# Mutating a minibinder against a bacterial GerMN domain

The binder covers a surface of a bacterial GerMN domain-containing protein where a strand turns into a short, serine-rich loop, beside a second loop bearing proline and tryptophan. Arginines flank these nonpolar side chains.

Target sequence: MGAPPETVSVWFHRDGAPAAVERSVPGAGVEAALRALVRGPTGAERAAGYTSWFSDATRSVVRTVEVDSSRVTVDFDAELMTLAPGAGSSSGSGQLLESLDSTVLQFPWVRTAEYRMAGSCAEFWGWLQRECTVVRR

Starting binder, 88 residues: GPITPEEFDEDSREEFKDVLKDLRKQAKKGNKEALKEFEDAVKNGDVKKLEKFFKKNPNYLPPGIGKKKMKRLTEIFKEEYKKEVAKQ

Computed backbone of the complex, before any changes:
């Protein structure tokens, strides 16, 4: 028997607070976690009260996840802004960032994360009405 | 842009602190094996022992770290461990 599949956590919300669910993926890692995150909660998870800006509609919004030593860069398709428009609001952006940051930082080796929209840090953060920021552990 | 050698060294020093802190937390909860293996590997800068530690604990090593960076990481961890022991 081979080794069992690895699990990663993806962070959604429930009852107004961050809440993790597990995903079983081959070769678990930060990219797999992010690609699982953007598929959103399953129907069963939504019935259990899990919510997210991510859904089946956003399942393909991660263009690339690049890793350079301890530094992760996530590039999103600009369609994310159209598919999850409420995430750019003041309260919505907090929930989006909690989901992204918690999911990326679950991996102890990650020291920084940069989020880009169509290659641009300013475009991603500008959508959220914030300045371009490098997330640090 | 690509990580510079100076940035890699700084990130490695910070990673040592976080790994040691996390392993000490695990040891307080009853899992002392990982901490002992980590300390044994870093005490003398033993690259092969540290690689074995990371194979057992893959969440602590960034994917795609090559031999040159692994050797440098090990040197940094040895230096940081010496500082940690000297404080005691």
């Amino acid at each position: 028997m081979g080794a069992p599949p690895e699990t990663v956590s993806v962070w959604f919300h429930r009852d107004g607070a961050p809440a993790a669910v597990e995903r079983s993926v081959p070769g678990a890692g930060v990219e797999a976690a992010l690609r699982a995150l953007v598929r959103g909660p399953t129907g069963a998870e939504r019935a259990a009260g899990y919510t997210s800006w991510f859904s089946d509609a956003t399942r393909s919004v991660v263009r690339t996840v690049e890793v350079d030593s301890s530094r992760v860069t996530v590039d999103f398709d600009a369609e994310l802004m159209t598919l999850a428009p409420g995430a750019g609001s003041s309260s919505g952006s907090g929930q989006l960032l909690e989901s992204l940051d918690s999911t990326v930082l679950q991996f102890p080796w990650v020291r920084t994360a940069e989020y880009r929209m169509a290659g641009s840090c300013a475009e991603f953060w500008g959508w959220l009405q914030r300045e371009c920021t490098v997330v640090r552990r | 842009g690509p990580i510079t050698p100076e940035e890699f060294d700084e990130d490695s020093r910070e990673e040592f602190k976080d790994v040691l802190k996390d392993l000490r937390k695990q040891a307080k909860k009853g899992n002392k094996e990982a901490l002992k293996e980590f300390e044994d590997a870093v005490k003398n800068g033993d690259v092969k022992k540290l690689e074995k530690f990371f194979k057992k604990n893959p969440n602590y090593l960034p994917p795609g770290i090559g031999k040159k960076k692994m050797k440098r990481l090990t040197e940094i961890f040895k230096e940081e461990y010496k500082k940690e022991v000297a404080k005691q």

The binder's first helix sets E7, D11 and D18 against the target's R71 and R111. Its loop residues 59 to 65 cover the target's P108, W109, V67 and S69, while its I3 and K69 hold the target's D68 and S69. All structures and binding effects here come from computation, not measurement.

Each step mutates the reference, the best design so far. Mutated residues always belong to the binder, and the partners named for them belong to the target.

## Step 1: E15H and N59R

E15, in the first helix, only grazes W109 and R111. Loop residue N59 rests on P108 and shares a backbone hydrogen bond with W109. Engineered into the starting design, the two mutations tighten predicted binding greatly, and this becomes the reference.

H15 packs against P108 and W109 and hydrogen-bonds to the P108 backbone, while R59 keeps only the P108 contact. A ring plausibly suits this nonpolar patch better than a carboxylate, though this step cannot divide the credit.

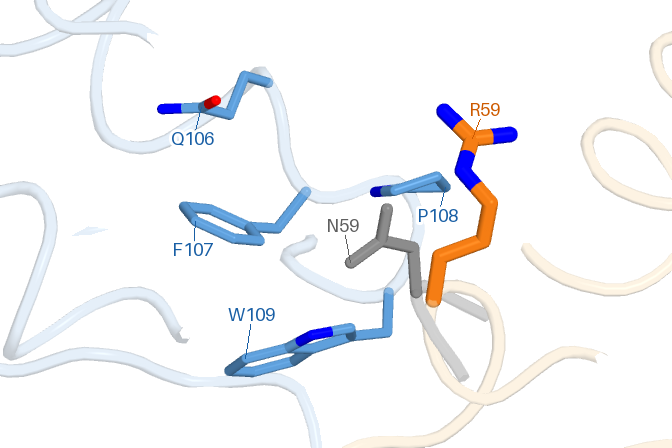
N59R beside the target's Q106, F107, P108 and W109, with the old side chain gray, the new one orange and target residues blue. The close-ups each come from a single predicted structure, whose polar contacts are dashed; the text follows the consensus of the predictions, so the two can differ.

## Step 2: V19N

V19, in the first helix, has no steady partner. Upon V19N, the complex is predicted to form far less readily, and the reference stands.

The variant finds no reliable placement on the target. Contacts do not explain this; perhaps asparagine, polar and a poor helix former, unsettles the binder's fold.

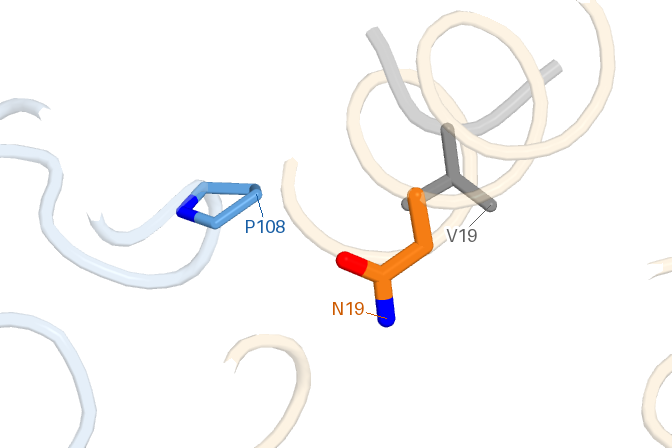
V19N with the target's P108.

## Step 3: E7M and R59E

E7, in the first helix, packs against R71 and forms a salt bridge with it; R59 lies on P108. The pair, when placed in the reference, shifts predicted binding unfavorably and is dropped.

Both new side chains keep the packing, but methionine cannot form the salt bridge. The binder's D11 also slips off S70 as its P62 moves against that serine. The lost ion pair is a likely cost, although the charge reversal at 59 may contribute.

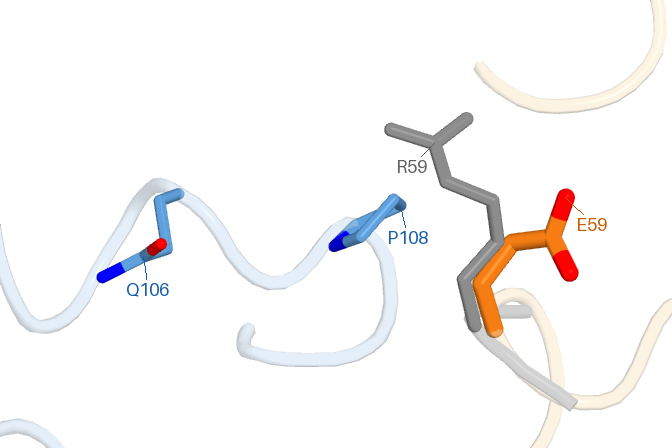
R59E with the target's Q106 and P108.

## Step 4: Q26E and P62A

Q26, in the first helix, makes no lasting contact, whereas loop residue P62 sits against S69 and W109. With both mutations in place, predicted binding is stronger, giving a new reference.

E26 stays clear of the target, and A62 keeps proline's partners. Elsewhere, the binder's E14 meets R111, its D18 gains P108 and a salt bridge to R137, and its R59 leaves P108. A smaller residue at 62 may let the helix settle differently, or the added negative charge may suit this arginine-rich surface.

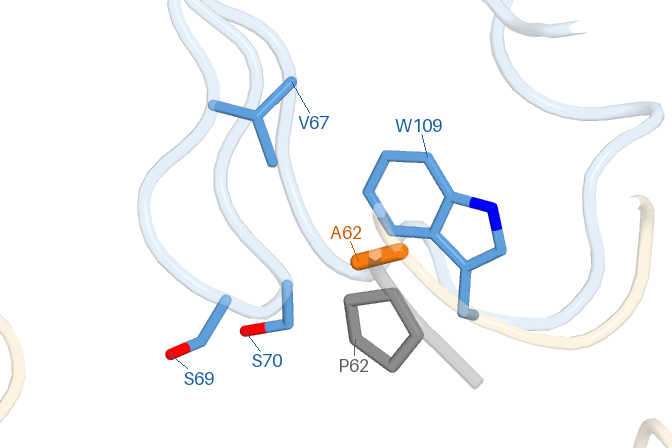
P62A among the target's V67, S69, S70 and W109.

## Step 5: F8D

F8, in the first helix, packs against S69. The predicted effect of F8D on binding is detrimental, so phenylalanine stays.

D8 hardly reaches S69, and the binder's I3 loses its backbone hydrogen bond to D68 and its packing on D68 and S69. The ring probably helps position the binder's N-terminus.

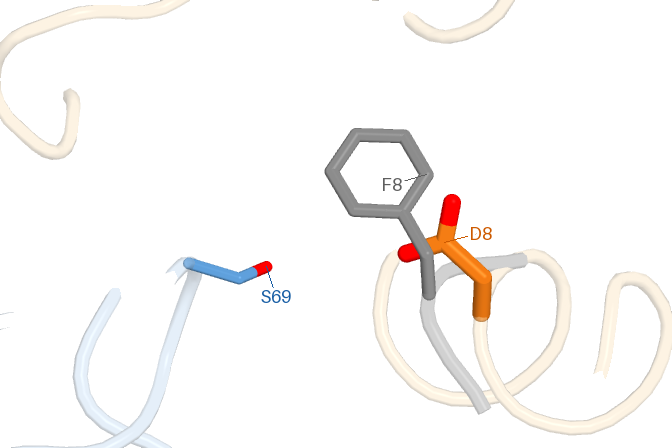
F8D next to the target's S69.

## Step 6: A62I

A62 lies against S69 and W109. Carrying A62I, the modelled complex appears far less stable than the reference, which is retained.

I62 touches S69 but no longer W109. The damage spreads: the binder's I65 leaves S69, its D18 loses R137, and its R59 loses a hydrogen bond that it makes to the Q106 backbone in the reference. A branched side chain seems too bulky here.

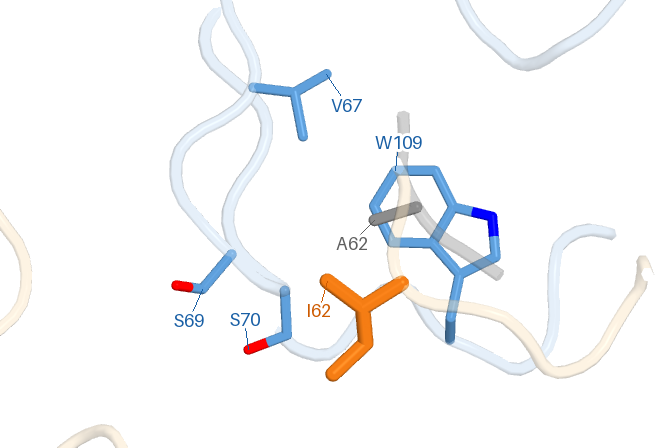
A62I among the target's V67, S69, S70 and W109.

## Step 7: R59L and L61F

R59 hydrogen-bonds to the Q106 backbone and packs against F107; L61, in the same loop, only brushes W109. Engineered into the reference, these mutations loosen predicted binding sharply and are discarded.

L59 keeps F107 but has no side-chain donor for Q106. F61 gains a backbone hydrogen bond to W109, while the binder's A62 leaves S69. Either arginine's missing bond or crowding by the new ring could be responsible.

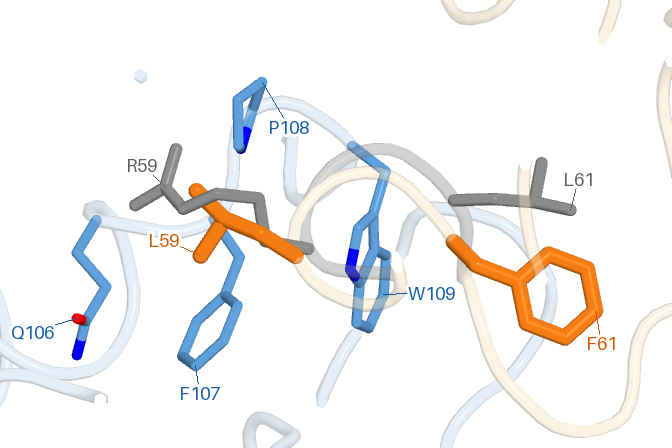
R59L and L61F with the target's Q106, F107, P108 and W109.

## Step 8: F8L and A62P

F8 contacts S69, and A62 contacts both S69 and W109. Upon F8L and A62P, the complex is expected to form much less readily, so neither is kept.

No convincing binding arrangement emerges. Since earlier designs accommodate proline at 62, suspicion falls on losing the ring at 8, or on the combination.

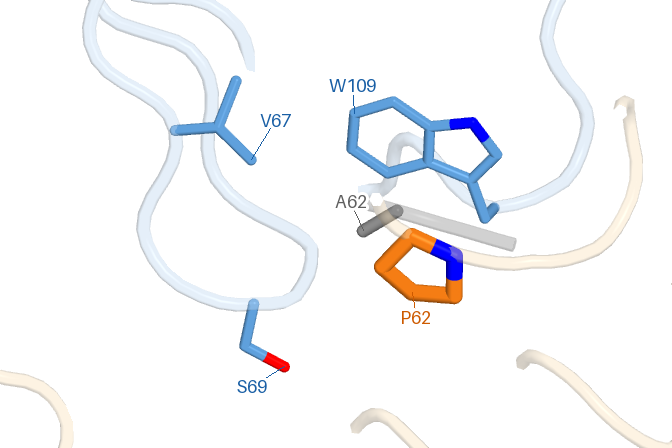
A62P with the target's V67, S69 and W109.

## Step 9: D11Y and K69N

D11, in the first helix, hydrogen-bonds to S70, packs against S70 and R111, and pairs with R71. The binder's K69, in its fourth helix, forms a salt bridge with D68 and a hydrogen bond to S69. The two mutations, when placed in the reference, shift predicted binding very unfavorably and are rejected.

The variant cannot be placed with confidence. Removing a complementary charge at both positions, while adding a large ring at a polar site, is the probable cause.

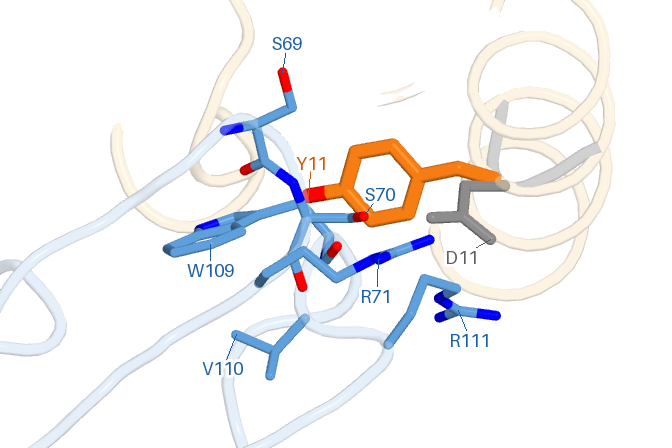
D11Y, with the variant laid onto the earlier design's pose, near the target's S69, S70, R71, W109, V110 and R111.

## Step 10: H15E

In the current reference, H15 packs against W109. With H15E in place, predicted binding is weaker, and histidine remains.

Glutamate still touches W109, so the difference presumably lies in the quality of the contact, with a ring making a better neighbor for the indole. This isolated reversal suggests that histidine supplies at least part of the gain in step 1.

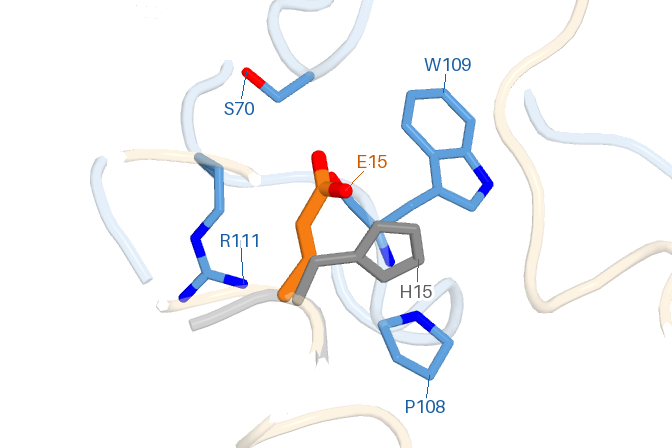
H15E with the target's S70, P108, W109 and R111.

## Step 11: E7V and R59E

E7 forms its salt bridge with R71, while R59 engages the Q106 backbone and F107. The predicted effect of the pair on binding is severely detrimental, and the reference is unchanged.

V7 has no steady partner, and E59 merely skims F107, P108 and W109. Both polar links are gone, which probably explains the loss. As in step 3, the two positions change together, so their shares remain unknown.

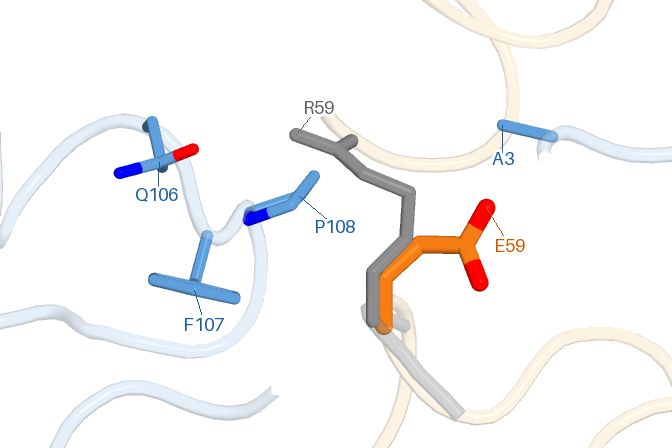
R59E with the target's A3, Q106, F107 and P108.

## Step 12: P2Y

P2, in the N-terminal loop, makes only glancing contact with D68. Carrying P2Y, the modelled complex appears much less stable than the reference, so proline is kept.

Tyrosine touches D68 just as lightly, leaving the result unexplained by contacts. Proline's rigidity may help hold the binder's neighboring I3 in position.

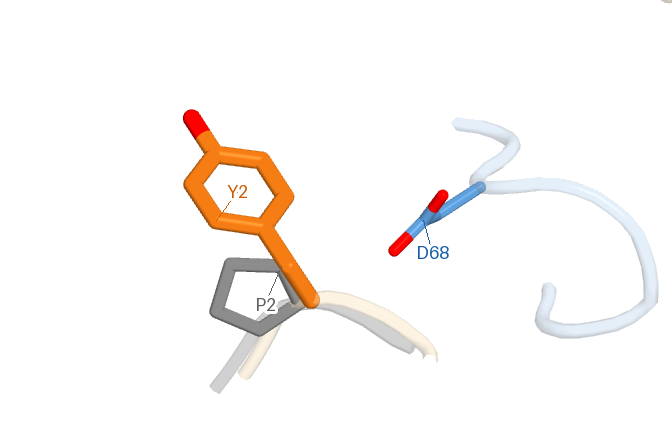
P2Y beside the target's D68.

## Step 13: D22E

D22, in the first helix, has no regular contact with the target. Engineered into the reference, D22E tightens predicted binding, and the variant becomes the new reference.

The longer side chain just reaches Q106 and P108, while the binder's A62 gives up S69. Such faint contacts hardly account for the gain; glutamate's greater preference for helices may matter more.

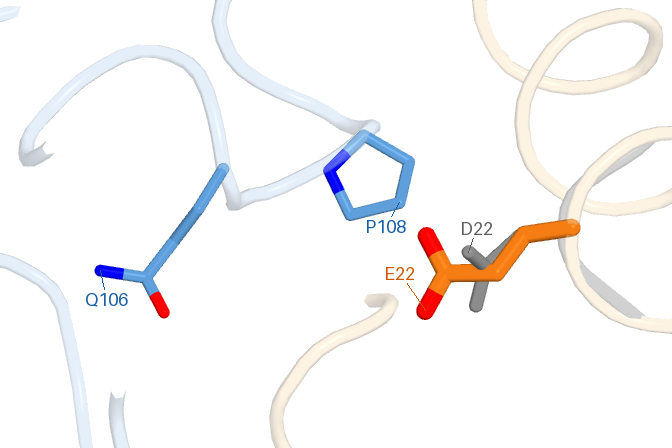
D22E with the target's Q106 and P108.

## Step 14: D11E and A62L

D11 hydrogen-bonds to S70 and packs against S70 and R111; A62 now rests on W109 alone. Upon D11E and A62L, the complex is predicted to form far less readily, and both are dropped.

The model yields no dependable pose. Leucine probably crowds position 62 as isoleucine appears to, although a longer acid at 11 could also spoil the fit against S70.

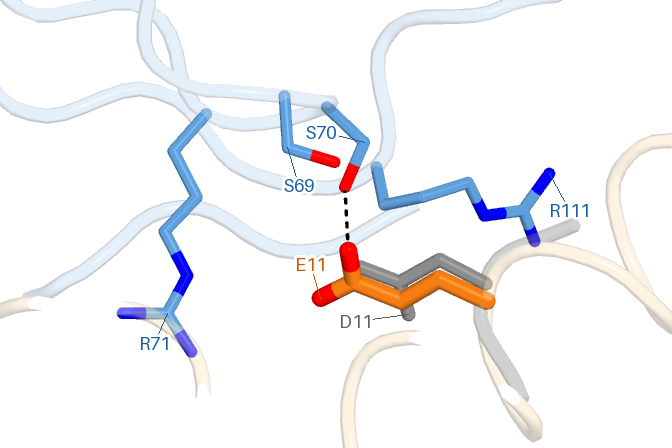
D11E with the target's S69, S70, R71 and R111.

## Step 15: I3V and R59K

I3, in the N-terminal loop, makes a backbone hydrogen bond to D68 and packs against D68, S69 and R71. R59 holds Q106 and F107. These mutations, when placed in the reference, shift predicted binding unfavorably and are not adopted.

V3 keeps all of isoleucine's partners. K59 lies along Q106, F107 and P108 without the hydrogen bond, and the binder's F8 and I65 both leave S69. Positive charge alone may not replace arginine's guanidinium, but the smaller valine could also loosen the packing around S69.

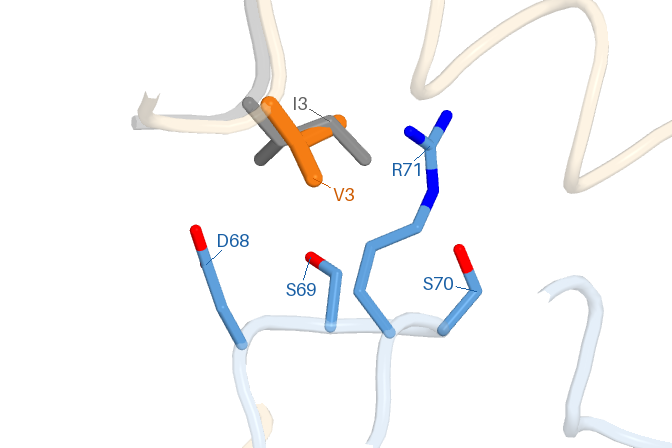
I3V with the target's D68, S69, S70 and R71.

## Step 16: I65F

Loop residue I65 packs against S69. With I65F in place, predicted binding is weaker than for the reference, which stands.

Phenylalanine touches the same serine and gains no partner. The contacts give no clear reason, though the flat ring may fit less comfortably.

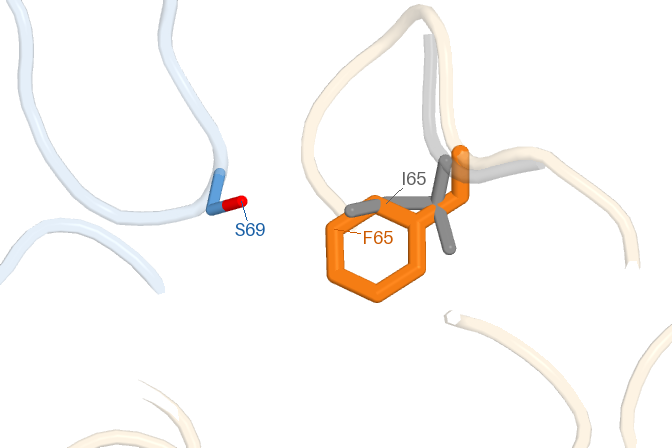
I65F against the target's S69.

## Step 17: D18K

D18, in the first helix, packs against P108 and forms salt bridges with R111 and R137. The predicted effect of D18K on binding is detrimental, so aspartate stays.

K18 packs against P108 and R137, putting like charges close together. The binder gains a G1 backbone hydrogen bond to R71, a D11 salt bridge to R111 and an A62 contact with S69, but these apparently cannot offset trading attraction for repulsion.

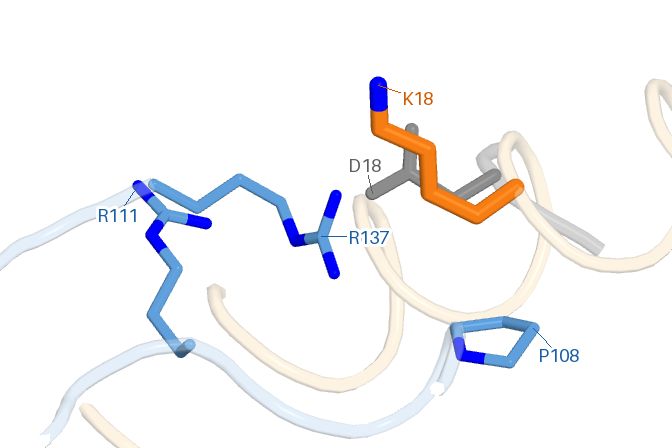
D18K with the target's P108, R111 and R137.

## The final design

The best design is the reference from step 13, carrying E15H, D22E, Q26E, N59R and P62A. It is predicted to bind far better than the start, with a confidently modelled interface.

Final sequence: GPITPEEFDEDSREHFKDVLKELRKEAKKGNKEALKEFEDAVKNGDVKKLEKFFKKNPRYLAPGIGKKKMKRLTEIFKEEYKKEVAKQ

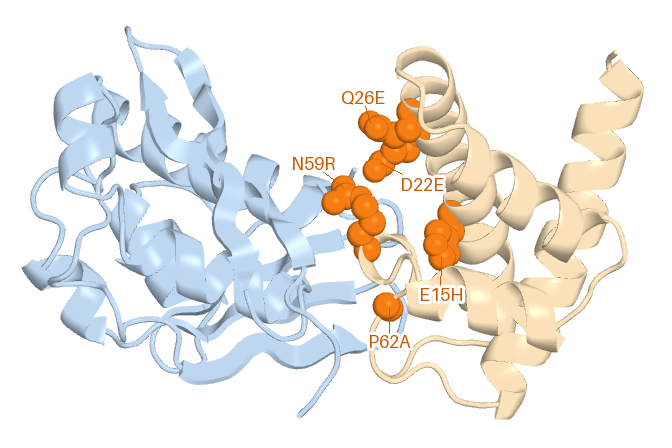
The whole final complex, with the target pale blue, the binder pale orange and side chains that differ from the start as orange spheres.

## What this target wants from a binder

The predictions favor an acidic helix face toward the target's arginines: binder E7 at R71, D11 between S70 and R111, and D18 at R111 and R137. The evidence is cleanest at 18, since 7 and 11 change only alongside other positions.

At the target's Q106 to W109, they favor histidine at binder position 15 and a small residue at 62, both against W109, with the binder's Y60 and P63 completing the cover. Arginine at 59 offers a hydrogen bond to the Q106 backbone, though its contribution is never isolated. Around the target's D68 and S69, the preferred binder has nonpolar I3, F8 and I65, plus K69 as a hydrogen-bond donor.

The models argue against bulk at binder positions 62 and 65, positive charge at 18, and acids at 8 or 15. Residues with little target contact also deserve care: the predictions favor keeping P2 and V19, and prefer glutamate to aspartate at 22.